# Nanobody design against UPF0102 protein Plav_3586

The target is the bacterial UPF0102 protein Plav_3586.

Target sequence: MKPARFAPRAARKGNPATGLAAYRLGLRAETLAVLLLRLKGYRVVARRLKTPAGEIDLVVRRGRALAVVEVKARGEGDAAAEALLPRQQRRLERAAAHLLGRYPHFADLDLRFDVVLIVPRRWPRHLADAWRP

Starting nanobody, numbered sequentially along the chain: QLQLQESGPGLVKPSETLSLTCTVSGGSVTDEYITFGWIRQPPGKGLEWIGHILGGELTDYNPSLENRVTISVDTSKNQFSLKLSSVTAADTAVYYCARYGIDRSIGGISYVRGQGTLVTVSS

The predicted pose of the binder on its target:
Amino acid sequence: MKPARFAPRAARKGNPATGLAAYRLGLRAETLAVLLLRLKGYRVVARRLKTPAGEIDLVVRRGRALAVVEVKARGEGDAAAEALLPRQQRRLERAAAHLLGRYPHFADLDLRFDVVLIVPRRWPRHLADAWRP
Amino acid sequence: QLQLQESGPGLVKPSETLSLTCTVSGGSVTDEYITFGWIRQPPGKGLEWIGHILGGELTDYNPSLENRVTISVDTSKNQFSLKLSSVTAADTAVYYCARYGIDRSIGGISYVRGQGTLVTVSS
Repeated sequence: MKPARFAPRAARKGNPATGLAAYRLGLRAETLAVLLLRLKGYRVVARRLKTPAGEIDLVVRRGRALAVVEVKARGEGDAAAEALLPRQQRRLERAAAHLLGRYPHFADLDLRFDVVLIVPRRWPRHLADAWRP
Repeated sequence: QLQLQESGPGLVKPSETLSLTCTVSGGSVTDEYITFGWIRQPPGKGLEWIGHILGGELTDYNPSLENRVTISVDTSKNQFSLKLSSVTAADTAVYYCARYGIDRSIGGISYVRGQGTLVTVSS
């Protein structure tokens, strides 16, 4: 999406600038999540991995742990919403099944589902093992 | 006990279609969280993922093969199949059917692979 100086006018504020700001927050959030996870000793296996069941934000590995990571970027007012909805959990579980099918050498690893929460002006939070199927 | 058994011709002529079937015992071919798929190992090389089907409906194929590969399911026989068209000598390999996914009863990765079948592409 191209950056736009609105149509605001102004007033109808579900507008293109809001969409662009949300997009840019998502890009920065993924970068921060990668940095956090690398500092914790994880290696990034894939970013934005597309599957027929949906896209996985990050796949990371540390030793035997293989983590499917959803990066959640929220404004300050939204900081309380840490959990994924059951529909989103099932989407990621099905996408992980595609991941496991594509990479046979992952069969011996311990699959985990994580969330990284990014809120402006706060340090990123890594919620390891955030849910189990 | 879950078992996978490949079947099909061991010899295929160049330009023809390689066709294999995998019979699944001890589990459902349409399980929503399980992929059933095909991998191959050419002589002296590592394993190459061909493609798979999730829940009997969502296919995913290796981009290098996607124009020549079809994976489908026969639920009445609890089988899934591979068709690889327009084969050449480069398609000579041991072909394995495989099952990957999340076993919700034990909360972990489940992986089962068949014994493999050699398919030779030769005149």

All structures and outcomes here are computed predictions, not measurements.

## CDR2 and the target's Arg94 and His98

The first variant makes Leu58Asp in CDR2 of the starting design, the initial template. The leucine rests against the target's Pro52 and Ala53. Predicted affinity is essentially unchanged, so the template stays. Asp58 forms a salt bridge with target Arg94, which may just offset the lost nonpolar contact.

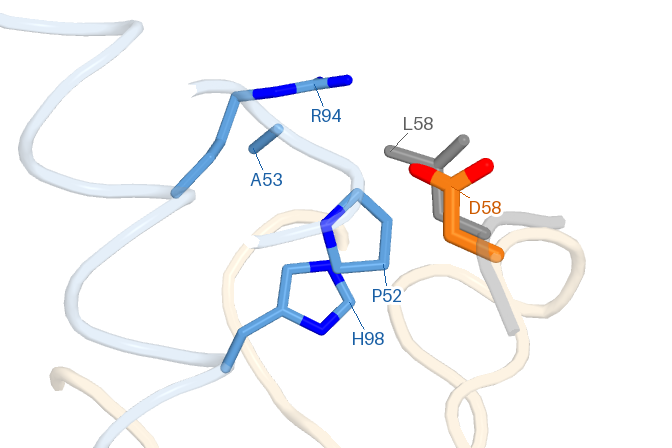
Leu58Asp, with the old side chain gray, the new one orange, and target Pro52, Ala53, Arg94 and His98 blue. The close-ups each come from a single predicted structure, whose polar contacts are dashed; the text goes by what most predictions agree on, which may be fewer bonds.

His52Tyr + Glu57Phe alters two CDR2 residues. His52 hydrogen-bonds to target His98 and lies against Gly101 and Arg102, while Glu57 only grazes target Arg94. Predicted affinity falls sharply. The model cannot place this variant reliably. Tyrosine may be too large to sit so close to the target helix, though either substitution could be responsible.

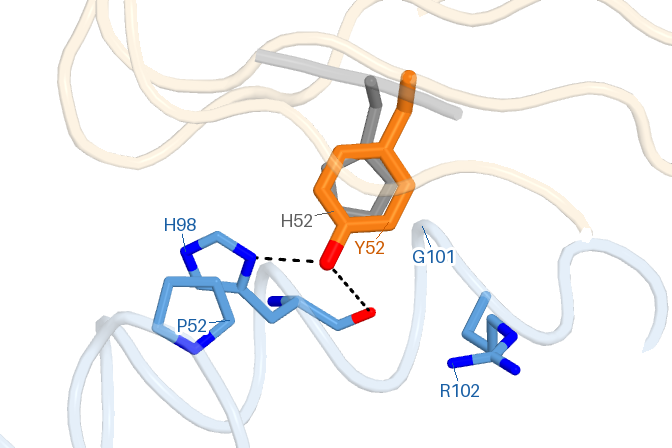
His52Tyr beside target Pro52, His98, Gly101 and Arg102.

Thr35Val + Leu58Glu replaces a CDR1 threonine touching target Ala97, along with the leucine on target Pro52 and Ala53. The pair is computed to be favorable and becomes the template. Val35 keeps the Ala97 contact, and Glu58 hydrogen-bonds to target His98. Valine plausibly suits alanine's methyl group better than the more polar threonine, and glutamate reaches farther than aspartate, but their contributions cannot be separated.

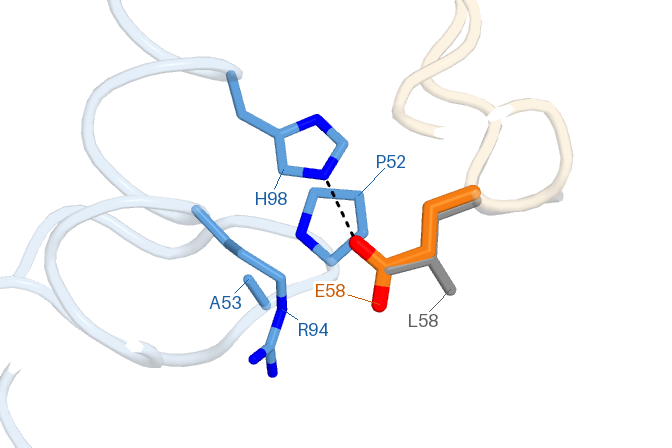
Leu58Glu with target Pro52, Ala53, Arg94 and His98.

## CDR1 at the edge of the interface

Ile34Phe changes a residue with no lasting target contact. Predicted affinity rises, and Phe34 is carried forward. It makes no lasting contact either, but binder Glu58 gains a salt bridge to target Arg94. Meanwhile, binder Tyr33 loosens from target Glu93 and Arg94, and binder Arg104 loses its salt bridge to Glu93. The benefit is probably indirect, perhaps through loop positioning.

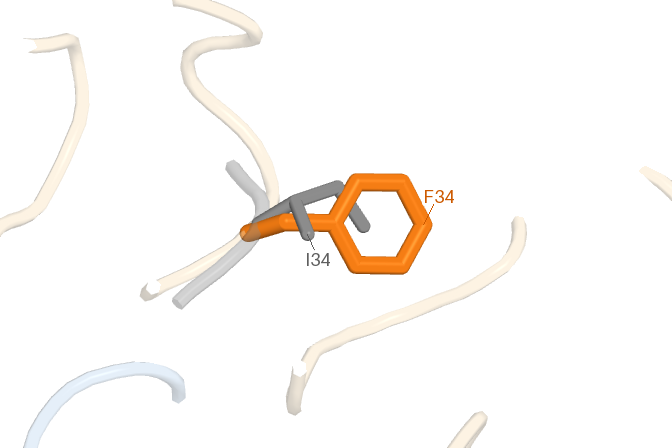
Ile34Phe, with no target residue near enough to draw.

Glu32Arg reverses the charge of a residue that has no consistent partner in this template. The variant is less likely to bind, by the model, and is dropped. Arg32 only brushes target Arg94. A positive charge may be unwelcome near this arginine-rich helix, although the contacts alone do not explain the result.

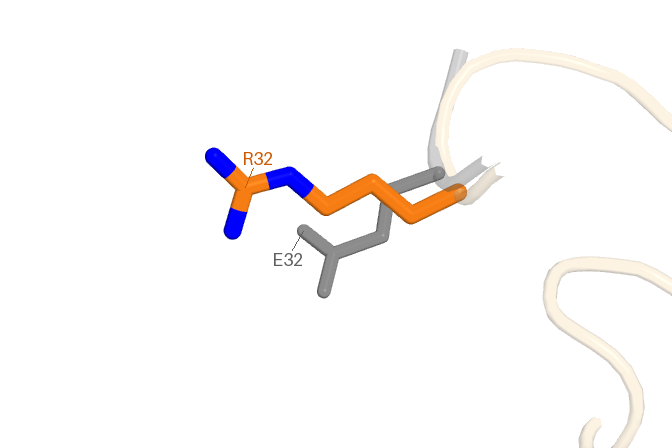
Glu32Arg, with no target residue within drawing range.

## Nonpolar contacts along the target's helix and strand

Ile102Trp enlarges a CDR3 residue nestled among target Glu93, Leu111, Phe113 and Pro133. Predicted affinity holds level, and isoleucine stays. Tryptophan retains Leu111 and Pro133 but not the other partners, so its extra bulk appears to add nothing.

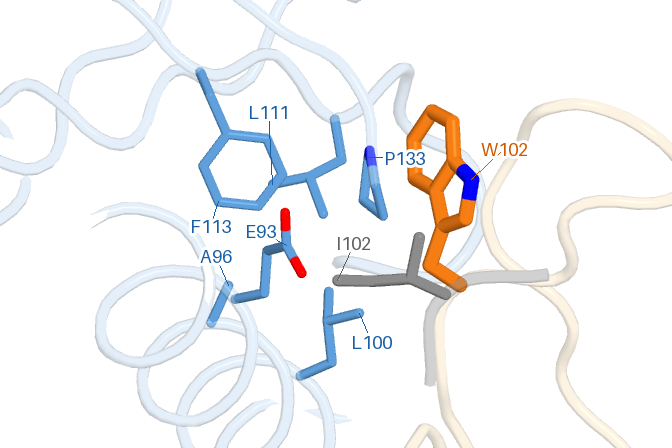
Ile102Trp among target Glu93, Leu111, Phe113 and Pro133.

Tyr33Thr + Leu54Val shortens two side chains. Tyr33 lightly touches target Glu93, Ala97 and Pro133, while Leu54 in CDR2 lies against target Arg94 and His98. Predicted affinity is much lower. Thr33 has no stable contact, and Val54 reaches only His98. Losing contact with Arg94 is a plausible cause, but removing the aromatic ring may also matter.

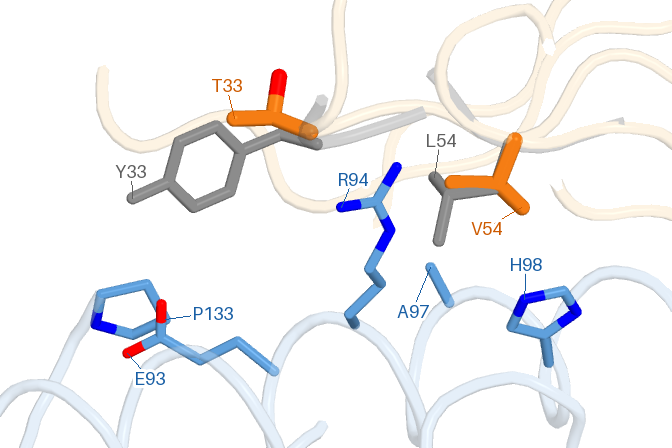
Tyr33Thr + Leu54Val with target Glu93, Arg94, Ala97, His98 and Pro133.

Tyr100Ile replaces a CDR3 ring that covers target Leu100, Gly101 and Pro104. By the model, this variant is more likely to bind, and it becomes the template. Binder Ile100 contacts target Leu100, Pro104 and Ala107, and binder Tyr111 now reaches Pro104 too. A compact aliphatic side chain seems to fit this nonpolar patch better and may leave room for its neighbor.

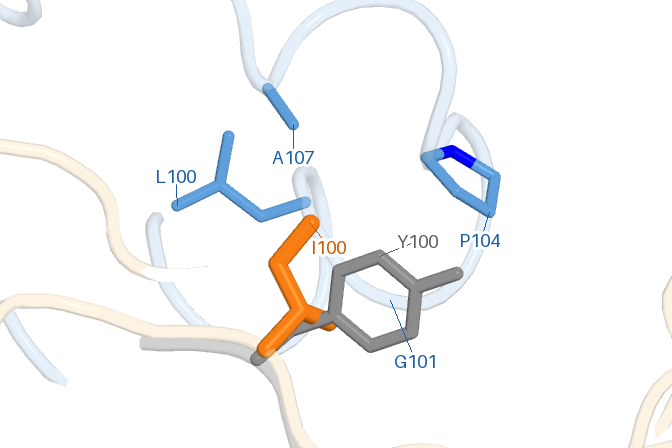
Tyr100Ile against target Leu100, Gly101, Pro104 and Ala107.

## Between the target's Pro52 loop and helix

Asp60Tyr removes a CDR2 carboxylate that touches target Pro52 and forms a salt bridge with Arg102. The substitution is computed to be neutral and is not kept. Tyr60 lies against target Pro52 and His98, as binder Glu58 now does. These gains may balance the loss of the salt bridge, of the hydrogen bond from framework Trp49 to the target's Gly101 backbone, and of binder Ile102's contact with target Glu93.

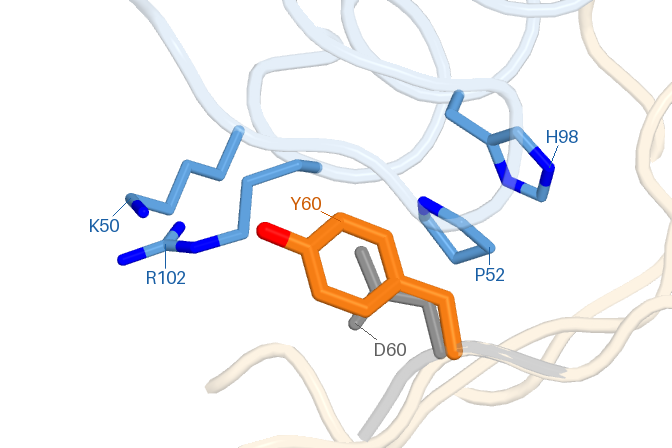
Asp60Tyr near target Lys50, Pro52, His98 and Arg102.

In Leu54Phe + Glu58Arg, the outgoing leucine spans target Arg94, Ala97 and His98, and the glutamate bonds to Arg94 and His98. Predicted affinity falls steeply. Phe54 keeps only His98, and Arg58 merely skims target Pro52. Other contacts rearrange, and binder Glu32 loses a salt bridge to target Arg90 that the current template has. Charge reversal beside Arg94 and a poorly fitting ring could both contribute.

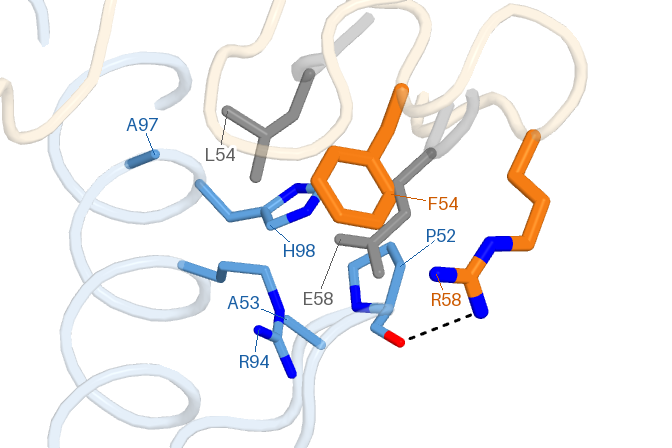
Leu54Phe + Glu58Arg with target Pro52, Ala53, Arg94, Ala97 and His98.

Leu54Trp + Gly101Arg replaces the same leucine and a CDR3 glycine in faint contact with target Leu100. The combination is computed to be strongly unfavorable. Trp54 meets target Pro52 and His98, while Arg101 finds no regular partner. The nanobody shifts, giving up its contact from Val35 to target Ala97, its Glu32 salt bridge and its Trp49 hydrogen bond. Added bulk at either site may push it out of register.

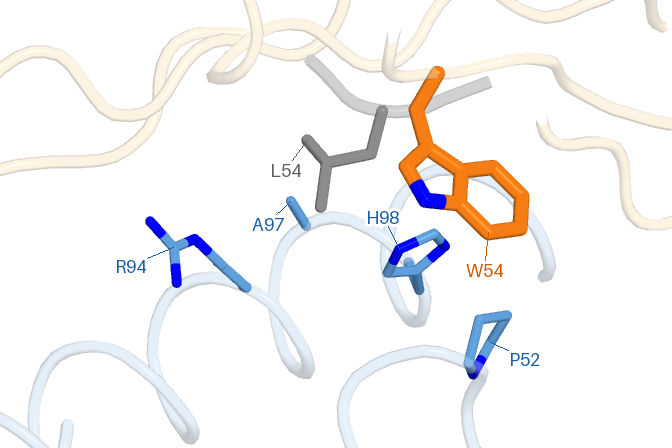
Leu54Trp with target Pro52, Arg94, Ala97 and His98.

Val35Arg puts a long, charged side chain where valine meets target Ala97. The variant is far less likely to bind, by the model. No reliable binding arrangement emerges, probably because this close-fitting site has no room for arginine and no partner for its charge.

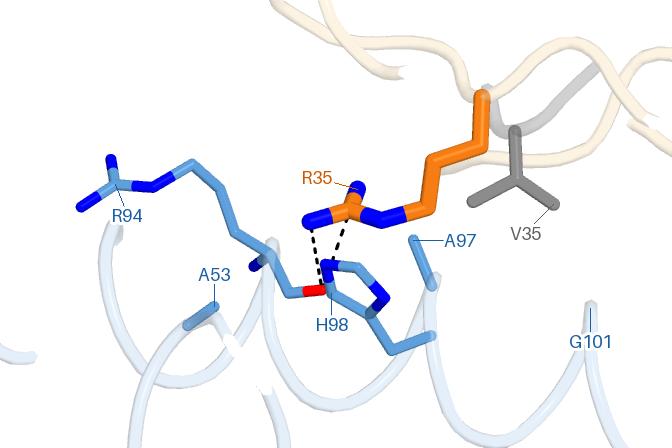
Val35Arg near target Ala53, Arg94, Ala97, His98 and Gly101.

## CDR3 at the target's strand

Ile102Leu changes the branching of the residue contacting target Glu93, Leu111, Phe113 and Pro133. Predicted affinity is about the same, and the template stands. Leucine keeps all but Glu93, suggesting that nonpolar character matters more here than exact shape.

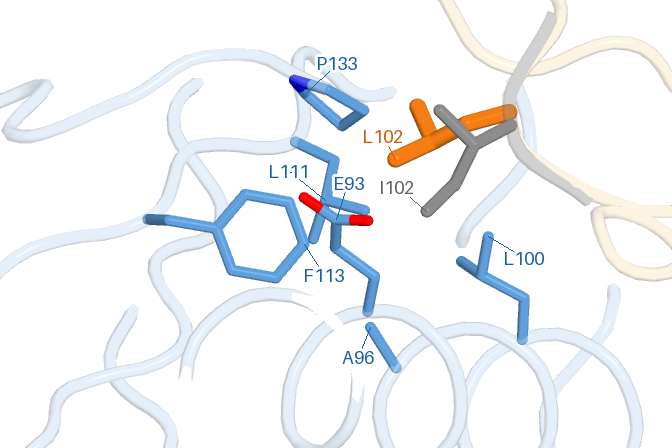
Ile102Leu among target Glu93, Leu111, Phe113 and Pro133.

## The target's helix from Arg90 to His98

Glu32Tyr + Leu54Asn replaces the glutamate holding target Arg90 through a salt bridge and a backbone hydrogen bond, and the leucine across target Arg94, Ala97 and His98. Predicted affinity is lower. Tyr32 only grazes Arg94, Asn54 scarcely reaches His98, and binder Glu58 loses its salt bridge. Lost charge pairing and lost nonpolar contact are both plausible causes.

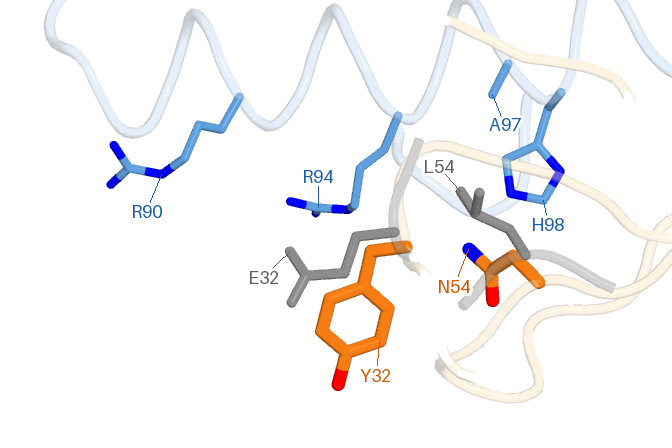
Glu32Tyr + Leu54Asn with target Arg90, Arg94, Ala97 and His98.

Val35Trp swaps the valine on target Ala97 for a large ring. Predicted affinity falls a long way. Trp35 actually touches more of the target, meeting Pro52, Ala97 and His98 and hydrogen-bonding to the Arg94 backbone. However, the binder loses its Glu32 salt bridge, its Trp49 hydrogen bond and Leu54's contact with Arg94. As with arginine, size is the likely problem: the ring seems to gain contacts at its neighbors' expense.

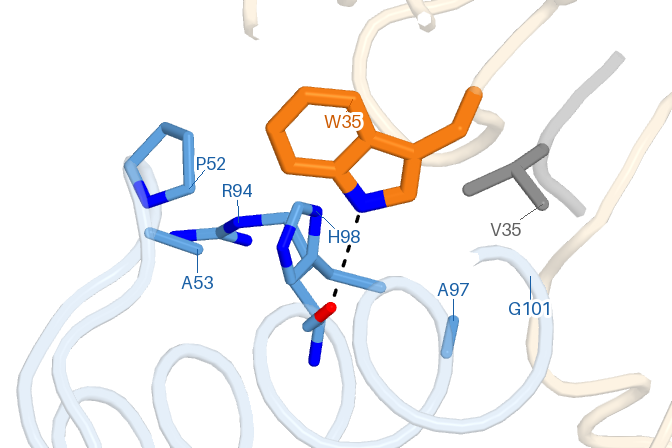
Val35Trp with target Pro52, Arg94, Ala97 and His98.

## CDR3 around the target's Ala107

Ile109Arg replaces a side chain resting on target Leu100, Ala107 and Leu111. The substitution is computed to be unfavorable. Arg109 hydrogen-bonds to the backbone of target Ala107, Asp108 and Leu109, but leaves Leu100 and Leu111 and approaches the target's positively charged Arg64. Binder Ile100 also loses target Pro104 and Ala107. Repulsion and poorer nonpolar contact probably outweigh the new bonds.

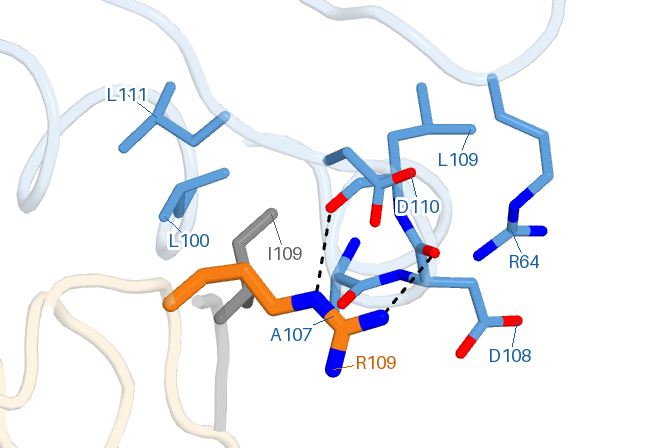
Ile109Arg with target Arg64, Leu100, Ala107, Asp108, Leu109 and Leu111.

Ile102Leu + Tyr111Phe repeats the leucine substitution beside the target's strand and removes the hydroxyl from a tyrosine lying on target Pro104 and Ala107. Predicted affinity hardly moves, and neither is kept. Leu102 touches target Leu111 and Pro133, and Phe111 keeps both of the tyrosine's partners, though binder Ile100 loses Ala107. The hydroxyl appears dispensable.

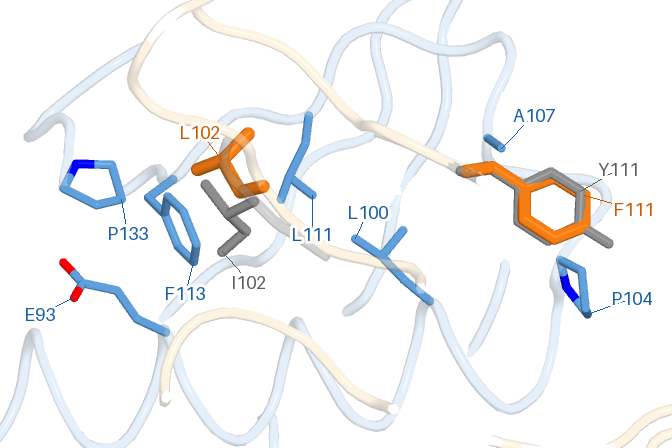
Ile102Leu + Tyr111Phe with target Pro104, Ala107, Leu111, Phe113 and Pro133.

## The whole interface

The best design carries Ile34Phe + Thr35Val + Leu58Glu + Tyr100Ile. Its predicted affinity is much higher than the starting design's, and its interface is modelled with confidence.

Final sequence: QLQLQESGPGLVKPSETLSLTCTVSGGSVTDEYFVFGWIRQPPGKGLEWIGHILGGEETDYNPSLENRVTISVDTSKNQFSLKLSSVTAADTAVYYCARIGIDRSIGGISYVRGQGTLVTVSS

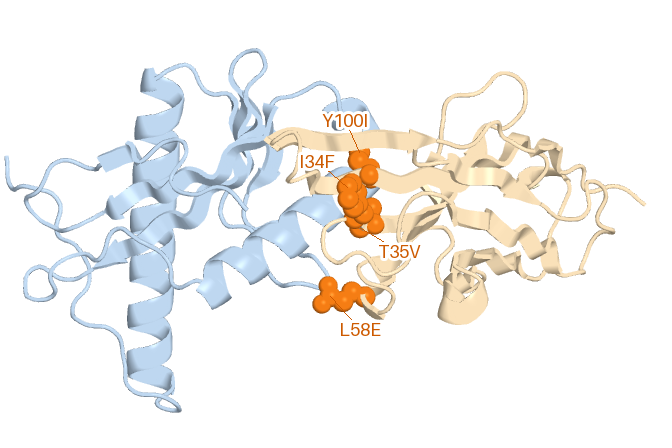
The final complex, with the target pale blue, the binder pale orange and side chains that differ from the start as orange spheres.

Along the target's helix, the predictions favor a close fit: a small residue such as Val35 on target Ala97, Leu54 across Arg94 and His98, and hydrogen bonds from binder His52 and Trp49 to His98 and the Gly101 backbone. Around them, binder Glu32, Glu58 and Asp60 pair with target Arg90, Arg94 and Arg102, respectively, although tyrosine serves about as well at position 60. Binder Phe34 appears to help indirectly.

In CDR3, they favor nonpolar side chains over the target's Leu100, Pro104, Ala107 and Leu111. Isoleucine suits binder positions 100 and 109, position 102 accepts isoleucine, leucine or tryptophan, and position 111 accepts tyrosine or phenylalanine.

The predictions argue against arginine at binder positions 32, 35 and 109, and against bulk at 35. Replacing His52 or Leu54, or reversing the charge at 58, also looks risky, though that evidence comes only from paired substitutions.